# Fitting an antibody to a phage portal protein

An exposed protein surface that mixes greasy and charged side chains poses an awkward problem: a binder must cover the first kind without stripping water from the second and leaving it unpaired. This site, on a phage portal protein from Paenibacillus, was such a surface, built largely from strands and loops.

Target sequence: MISEDIKSGMLARLEELEPGYGRYNEQMPGDAQKPAFLVSLVDSTQQKEINRRYRRSMTFAIQFFPDPGSLTQRADCLRMGERLYSQLECVVSDNILYRGSGMKYEVVDEELQFNISFSIRLIHEQETVPSLMETIEQEGHIR

Starting antibody Fv: VH: QVQLQESGAELVRPGASVKLSCKASGYTSTIYIINWVKQRPGQGLEWIGNIVYVNGKTNYNQKFKDKATLTVDKSSNTAYIQLSSPTSEDSAVYYCTRQDFEYFYWGQGTTLTVSA VL: DIQLTQSPALMSASPGEKVTMTCSASSSVVDIYWYQQKPRSSPKPWIYLTSNLASGVPARFSGSGSGTSYSLTISSMEAEDAATYYCQQQYGATLTFGGGTKLELK

Structure prediction before any mutation:
């Protein structure tokens, strides 16, 4: 899944920035060590373009939880927000580059809430209905 | 301004390993991809493979997987291609190109001549 | 692997003529890149993402296409346009090049 590839690239980038911080995908345990990042997919949209091309836009949330022992937790979040602006412009997964865009952040209750989007172009081959019917049956089972 | 400085022309004997370099400058980011491309005299362009600068992960054209080894040296900001057991068929111009999303920046090319 | 086939391999045009060359893919691709190469020079980016002119490329050049069929067009040939043109695509992390179209001045 492309969203998982992009998320993997972001988690790898966050590891490069702060190797000692926790990094969590979609779920963070209540006893997780801090400081830590939590990365989750917020929204995925797909728009048809000309000639079987599609544009998929995916928005991710990165939550940063500062060191609970820090006396400057809000400032730590603000500094992290500014770092992520510059450090997430590009992520890489499996030798493919992904450009980050639509970045914004806010600090709420001494936690950083950072949003970033990635847009990619896809090519779509038309398939017969039998493939779709099998996908629907498995989707009801797996997801 | 992106600048790619490639190693100079080389003349080698058959079987003597050779290592060509591509030094990138003018960047602040460490996340980019270097592609290597071969062009024999009077011939078209062949993609050899690429390497992600920040982590050294490689992806090879199957045709070249036993011929070429791609590496990076972060201390010198330099990417390398090493050609094993060169033959006359390896005589070509070798280009490095930096991939920056939708853009490819090309070096001037390094001419490799493998003597008969 | 996706193969790119350029047609024609060789063509000639007089100054002022409209020139069109094609790049056909063995299966659908998202976009095609075009490069201009003159003798003893590196390939120069010419058109990126199918239709966008690279910096410094004259407005007489255009690119179009979708799916498996792409073209580069020169609205009015000039002597400096004589060169070999290569198309290229990227699928995932893998690049492929077409065989080239050599464009000669009449």
């Amino acid at each position: 899944m492309i969203s998982e590839d992009i998320k993997s690239g972001m988690l790898a980038r966050l590891e490069e920035l702060e190797p000692g911080y926790g990094r969590y995908n979609e779920q963070m345990p209540g006893d997780a060590q801090k400081p830590a990042f939590l990365v989750s997919l917020v929204d995925s949209t797909q728009q048809k373009e000309i000639n079987r091309r599609y544009r998929r836009s995916m928005t991710f949330a990165i939550q940063f939880f500062p060191d609970p022992g820090s006396l400057t937790q809000r400032a730590d979040c603000l500094r992290m927000g500014e770092r992520l602006y510059s450090q997430l412009e590009c992520v890489v997964s499996d030798n493919i580059l992904y450009r980050g865009s639509g970045m914004k952040y806010e600090v709420v209750d001494e936690e950083l809430q950072f949003n970033i989007s990635f847009s990619i172009r896809l090519i779509h081959e038309q398939e017969t209905v039998p493939s779709l019917m099998e996908t629907i049956e498995q989707e009801g089972h797996i997801r | 301004q992106v600048q790619l400085q490639e190693s100079g022309a080389e003349l080698v004997r058959p079987g003597a390993s050779v290592k060509l370099s591509c030094k990138a400058s003018g960047y602040t980011s460490t996340i980019y991809i270097i592609n290597w491309v071969k062009q024999r005299p009077g011939q078209g362009l062949e993609w050899i493979g690429n390497i992600v600068y920040v982590n050294g992960k490689t992806n090879y054209n199957q045709k070249f997987k036993d011929k070429a080894t791609l590496t990076v040296d972060k201390s010198s900001n330099t990417a390398y291609i090493q050609l094993s057991s060169p033959t006359s068929e390896d005589s070509a111009v070798y280009y490095c190109t930096r991939q920056d999303f939708e853009y490819f920046y090309w070096g001037q090319g390094t001419t490799l001549t493998v003597s008969a | 692997d996706i193969q790119l086939t350029q047609s024609p391999a060789l063509m000639s045009a007089s100054p002022g003529e409209k020139v069109t060359m094609t790049c056909s893919a063995s299966s659908s691709v998202v976009d095609i890149y075009w490069y201009q190469q003159k003798p003893r020079s590196s390939p120069k980016p010419w058109i990126y993402l199918t239709s966008n002119l690279a910096s410094g490329v004259p407005a007489r050049f255009s690119g179009s296409g979708s799916g498996t069929s792409y073209s580069l067009t020169i609205s009015s040939m000039e002597a400096e346009d004589a060169a070999t043109y290569y198309c290229q695509q990227q699928y995932g992390a893998t690049l492929t090049f077409g065989g080239g179209t050599k464009l000669e001045l009449k």

Numbering runs sequentially along each chain, and antibody residues are marked VH or VL. All structures were modelled, and every effect on binding was a computational judgment of the predicted interface, not a measurement. Each trial was compared with the template, the best design up to that point.

## Trial 1: VH V52T and VL D31T

VH Val52 lay against target Val92 and Asn95, while VL Asp31 formed salt bridges with target Arg53 and Arg121. Against the target, the double threonine variant was predicted to perform worse than the template.

VH Thr52 kept Val92 and hydrogen-bonded to Asn95, but VL Thr31 had no lasting contact, and the pose shifted. The lost charge pairs probably outweighed the new bond, though neither edit was tried alone.

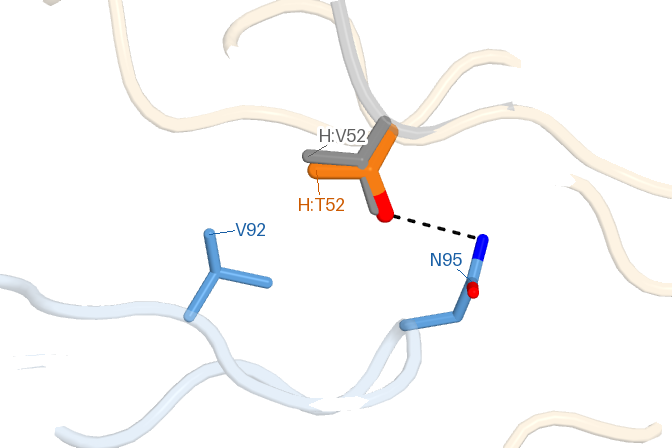
VH V52T near target Val92 and Asn95, with the old binder overlaid on the new pose; old side chains are gray, new ones orange and target residues blue. Each close-up shows one of several predicted models, with close polar atoms joined by dashes; only those that persist from model to model count as bonds in the text.

## Trial 2: VH K57R, VH F101W and VL S28K

VH Lys57 paired with target Asp94 and made a backbone hydrogen bond to Asn95. VH Phe101 covered target Cys90, Leu97, Tyr98 and Arg99, and VL Ser28 touched target Ile123. After these edits, predicted affinity was far lower.

The model could not place the variant reliably. Tryptophan may have been too bulky, or the new lysine unwelcome near the target's arginines.

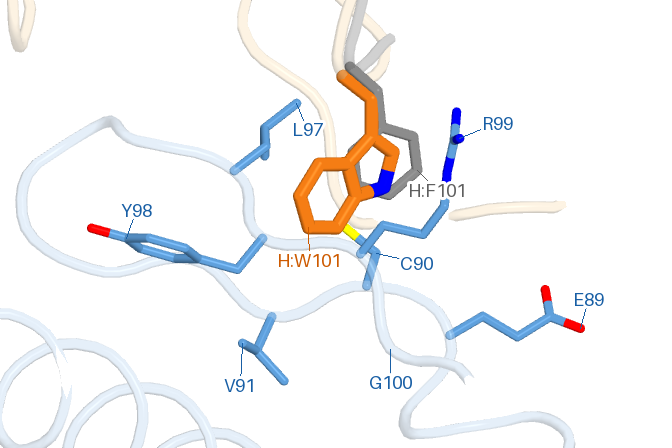
VH F101W, overlaid on the template's pose, near target Cys90, Leu97, Tyr98 and Arg99.

## Trial 3: VL V30L

VL Val30, in CDR-L1, rested on target Arg121 and Ile123 and made a backbone hydrogen bond to Arg53. Introduced into the binder, V30L gave an improved predicted affinity, and the variant became the template.

Leucine kept the same partners. Its longer reach probably fitted better against Ile123 and the hydrocarbon stem of Arg121.

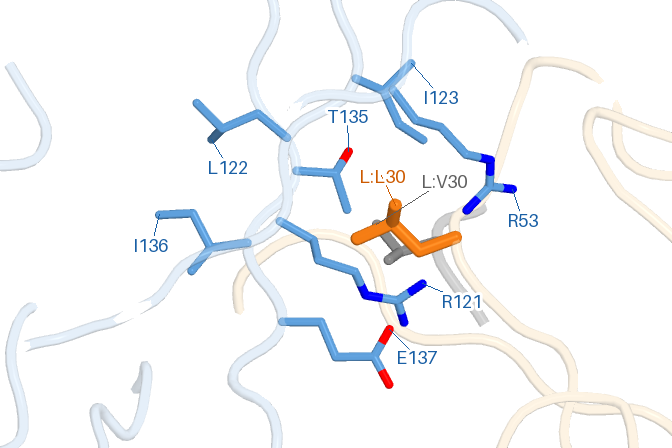
VL V30L beside target Arg53, Arg121 and Ile123.

## Trial 4: VL L49N

VL Leu49, in CDR-L2, had no persistent contact with the target. The L49N edit left computed affinity about the same and was not kept.

Asparagine found no partner either, so polarity seemed to matter little here.

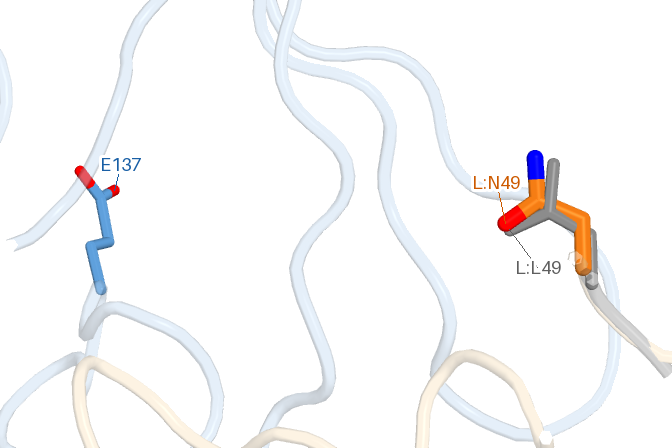
VL L49N with target Glu137.

## Trial 5: VH F101E

VH Phe101, in CDR-H3, spread its ring over target Cys90, Leu97, Tyr98 and Arg99. All told, the F101E variant was predicted to bind far more weakly.

No trustworthy pose emerged. Glutamate might in principle have paired with Arg99, but this single edit suggested that covering the nonpolar patch mattered much more.

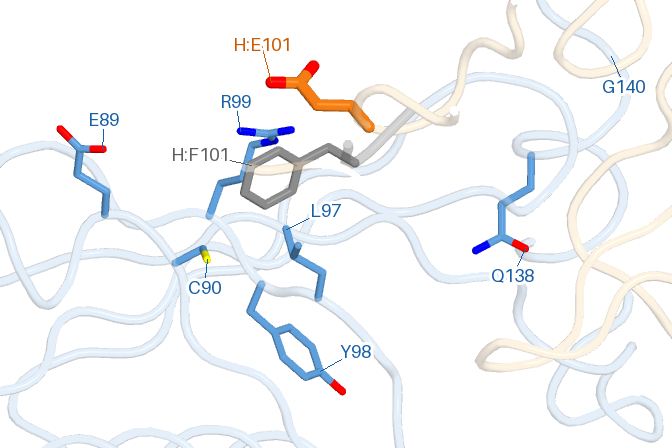
VH F101E near target Glu89, Cys90, Leu97 and Arg99.

## Trial 6: VH T30Q, I31M and F101Y

VH Thr30 grazed target Arg13, VH Ile31 sat against target Arg13, Cys90 and Val92, and VH Phe101 occupied the patch around target Leu97. This variant performed worse than the template in the prediction.

VH Gln30 made no stable contact and VH Met31 kept isoleucine's partners, while VH Tyr101 held only Arg99. A hydroxyl is costly to bury and may have displaced the ring, although the other edits could have contributed.

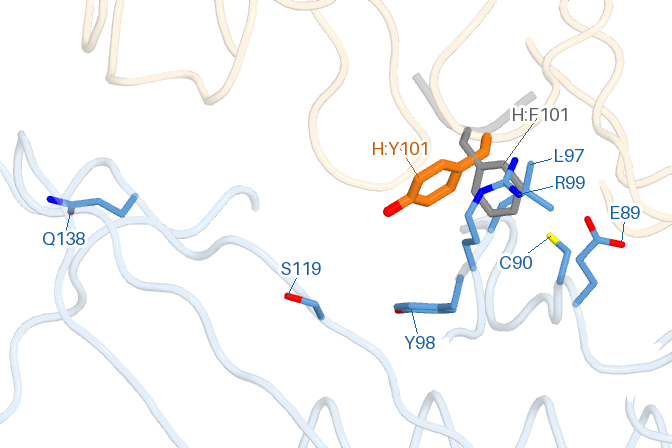
VH F101Y near target Cys90, Leu97, Tyr98 and Arg99.

## Trial 7: VH N59W

VH Asn59, in CDR-H2, leaned on target Asn95. After N59W, modelled affinity was essentially unchanged, and the template stood.

Tryptophan reached target Asp94 as well as Asn95. Covering more of this polar loop apparently earned little by itself.

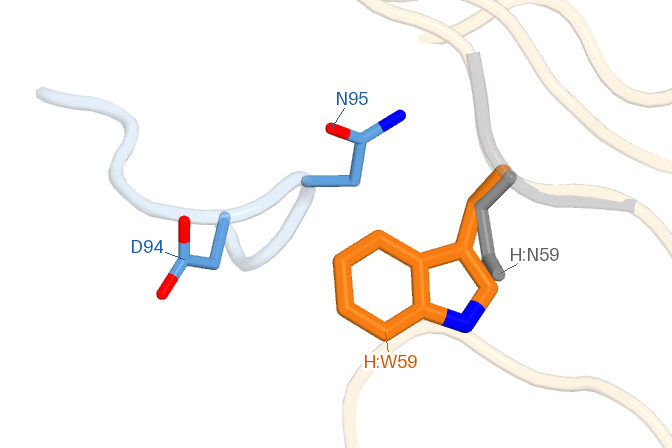
VH N59W beside target Asp94 and Asn95, with the old binder overlaid on the new pose.

## Trial 8: VH I33L, Y53H and N59W

VH Ile33 contacted target Asn95 and Leu97, VH Tyr53 had no regular partner, and VH Asn59 touched target Asn95. Together, the edits improved predicted affinity, and all three entered the template.

VH Leu33 kept the same partners, VH His53 stayed unengaged, and VH Trp59 again added Asp94. Since N59W alone had been neutral, a better fit of leucine against Leu97 was plausible, but an effect of His53 or of the combination remained possible.

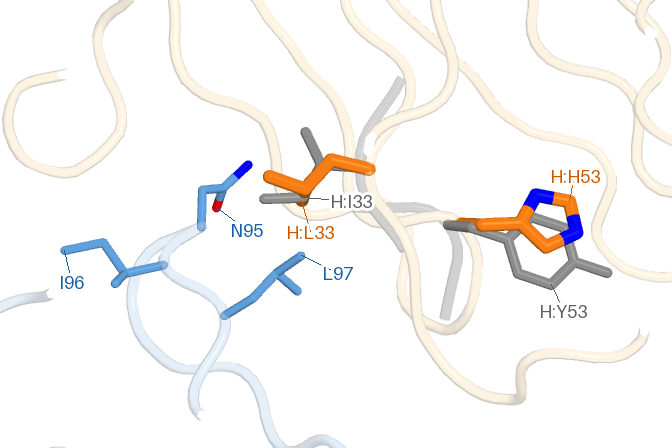
VH I33L and Y53H, with target Asn95, Ile96 and Leu97.

## Trial 9: VH L33Y, N50L and N55W

VH Leu33 lay on target Asn95 and Leu97, VH Asn50 hydrogen-bonded to that same Asn95, and VH Asn55 brushed target Glu16 and Val92. The edits severely compromised predicted affinity.

The model settled on no convincing arrangement. Leucine could not supply asparagine's side-chain hydrogen bond, and two new aromatic side chains may have crowded the interface.

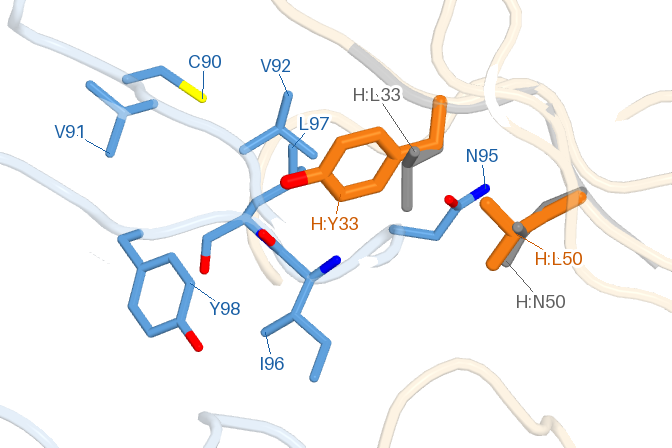
VH L33Y and N50L, overlaid on the template's pose, near target Val92, Asn95 and Leu97.

## Trial 10: VH L33I, VL V29I and VL L30S

VH Leu33 touched target Asn95 and Leu97. VL Val29 and Leu30 both made backbone hydrogen bonds to target Arg53, and Leu30 also met target Arg121, Ile123 and Glu139. Overall, this variant was expected to bind more weakly.

VH Ile33 retained both partners, but VL Ile29 lost its hydrogen bond and VL Ser30 kept only its backbone bond. VH Phe101 also lost Leu97 and Tyr98. Serine's small size fitted the idea that VL position 30 needed nonpolar bulk, without proving it.

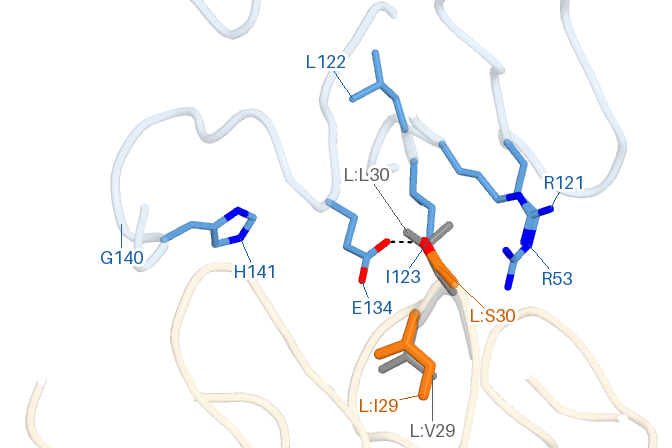
VL L30S and V29I near target Arg53, Arg121 and Ile123.

## Trial 11: VH L33V, VH W59H and VL G92N

VH Leu33 and Trp59 both met target Asn95, with Leu33 also on Leu97 and Trp59 on Asp94. VL Gly92 skimmed target Ile96 and residues 138 to 140. Against the target, the variant was predicted to fare worse than the template.

VH Val33 held only Leu97, VH His59 scarcely reached Asn95, and VL Asn92 just brushed Ile96. The two smaller VH side chains probably left Asn95 less well enclosed.

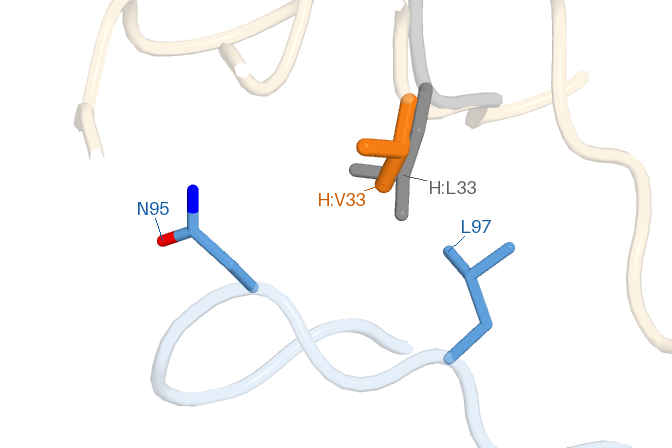
VH L33V beside target Asn95 and Leu97.

## Trial 12: VH T30D and D100W

VH Thr30 made glancing contact with target Arg13, as VH Asp100 did with target Leu97. After these edits, predicted affinity was higher, and both were carried forward.

VH Asp30 formed a salt bridge with Arg13, and VH Trp100 lightly touched target Cys90, Leu97 and Arg99. A hydrogen bond from VL Ser66 to target Asn51 disappeared. The new charge pair may have helped, as may removing a charge beside the nonpolar patch; the trial could not separate them.

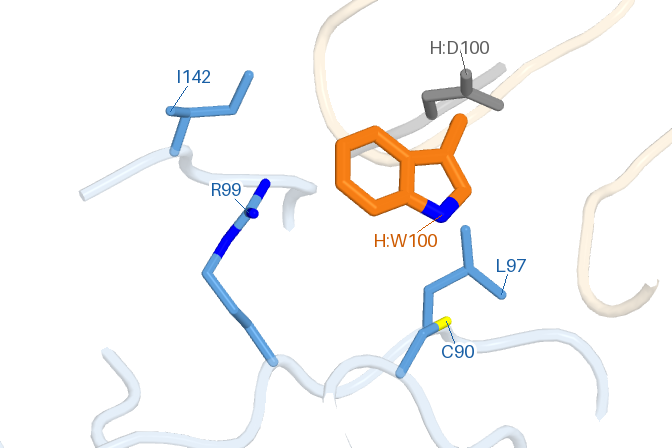
VH D100W near target Cys90, Leu97 and Arg99.

## Trial 13: VH T58S and F101Q

VH Thr58 only just reached target Asn95, whereas VH Phe101 covered target Cys90, Leu97, Tyr98 and Arg99. In the binder, these edits gave a badly compromised computed affinity.

The pose became too uncertain to read. Given F101E, glutamine was the likelier cause, suggesting that even an uncharged polar group could not replace the ring.

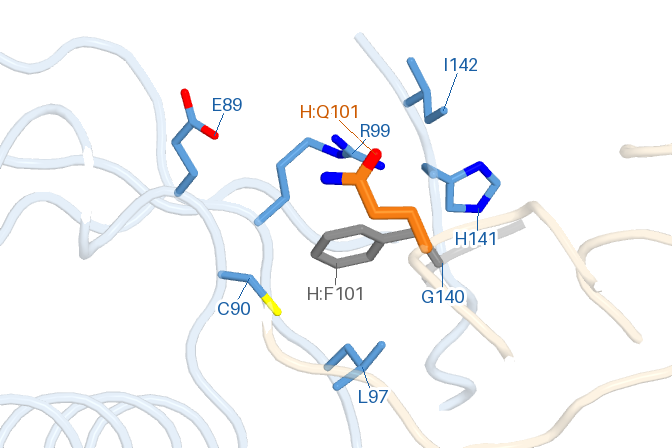
VH F101Q, overlaid on the template's pose, near target Cys90, Leu97 and Arg99.

## Trial 14: VH F101A and VL Y91G

VH Phe101 sat on the same four target residues, and VL Tyr91 grazed target Glu137. The edits sharply reduced predicted affinity.

The pose shifted, with VH Ala101 hardly touching Arg99 and VL Gly91 holding nothing steadily. Alanine was probably too small to cover the patch, and glycine may also have loosened CDR-L3.

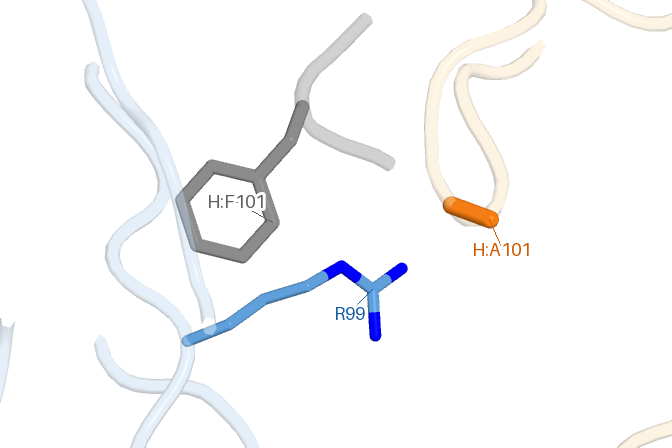
VH F101A and target Arg99, with the old binder overlaid on the new pose.

## Trial 15: VH V54H and K57N

VH Val54 rested on target Glu16. VH Lys57 retained its backbone hydrogen bond to target Asn95, but no longer its salt bridge with Asp94. All told, the variant was predicted to bind about as well as the template and was not adopted.

VH His54 hydrogen-bonded to Glu16, and VH Asn57 added a second bond to Asn95. These bonds may merely have replaced bonds to water.

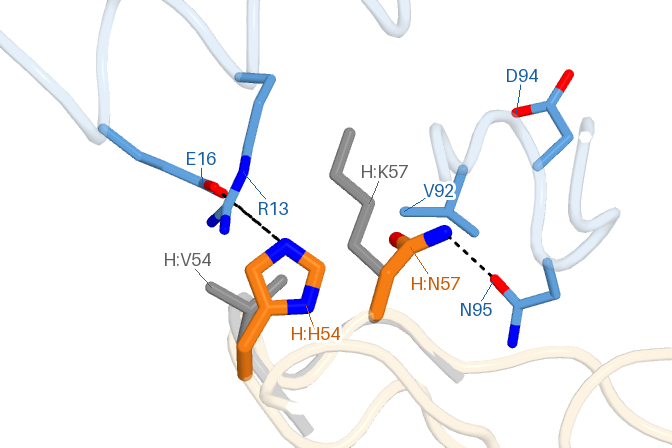
VH V54H and K57N near target Glu16, Asp94 and Asn95.

## Trial 16: VH L33R and Y103A

VH Leu33 lay against target Asn95 and Leu97, while VH Tyr103 had no consistent target contact. The variant performed far worse than the template in the model.

No dependable pose was found. Arginine would have pushed a long, charged side chain toward Leu97, and removing the tyrosine may have unsettled CDR-H3.

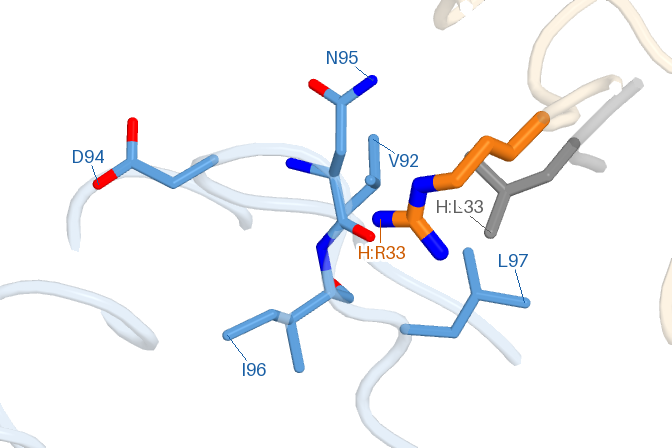
VH L33R, overlaid on the template's pose, near target Asp94, Asn95 and Leu97.

## The final design

The best design came from trial 12 and carried VH T30D, I33L, Y53H, N59W and D100W, plus VL V30L. Its interface was modelled with confidence, and its predicted binding was far better than the starting antibody's.

Final sequence: VH: QVQLQESGAELVRPGASVKLSCKASGYTSDIYLINWVKQRPGQGLEWIGNIVHVNGKTWYNQKFKDKATLTVDKSSNTAYIQLSSPTSEDSAVYYCTRQWFEYFYWGQGTTLTVSA VL: DIQLTQSPALMSASPGEKVTMTCSASSSVLDIYWYQQKPRSSPKPWIYLTSNLASGVPARFSGSGSGTSYSLTISSMEAEDAATYYCQQQYGATLTFGGGTKLELK

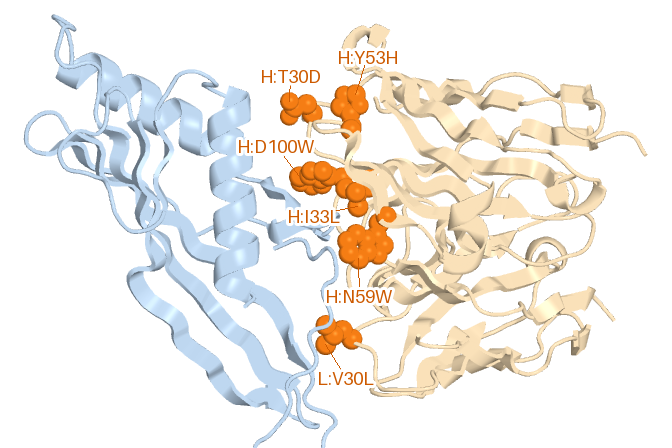
The final complex, with the target pale blue, the binder pale orange and side chains that differ from the start as orange spheres.

## What this target wants

The predictions favored nonpolar cover over target Cys90, Val92 and Leu97, supplied by VH Phe101, Ile31, Leu33 and Val52. Phenylalanine at VH 101 had the strongest case, since every variant replacing it fared worse. Around target Asn95, they favored keeping the hydrogen bond from VH Asn50, with Leu33 and Trp59 alongside.

On the VL side, they favored leucine at position 30 against target Arg121 and Ile123, with backbone hydrogen bonds from positions 29 and 30 to Arg53. Acidic side chains suited the target's arginines: VH Asp30 paired with Arg13, VH Glu102 with Arg99 and VL Asp31 with Arg121.

The predictions argued against polar, tiny or larger replacements for VH Phe101, against charge or aromatic bulk at VH 33, and against shrinking VL Leu30 or neutralizing VL Asp31, though most of that evidence came from combined edits. Extra hydrogen bonds to target Glu16 and Asn95 brought no clear predicted gain.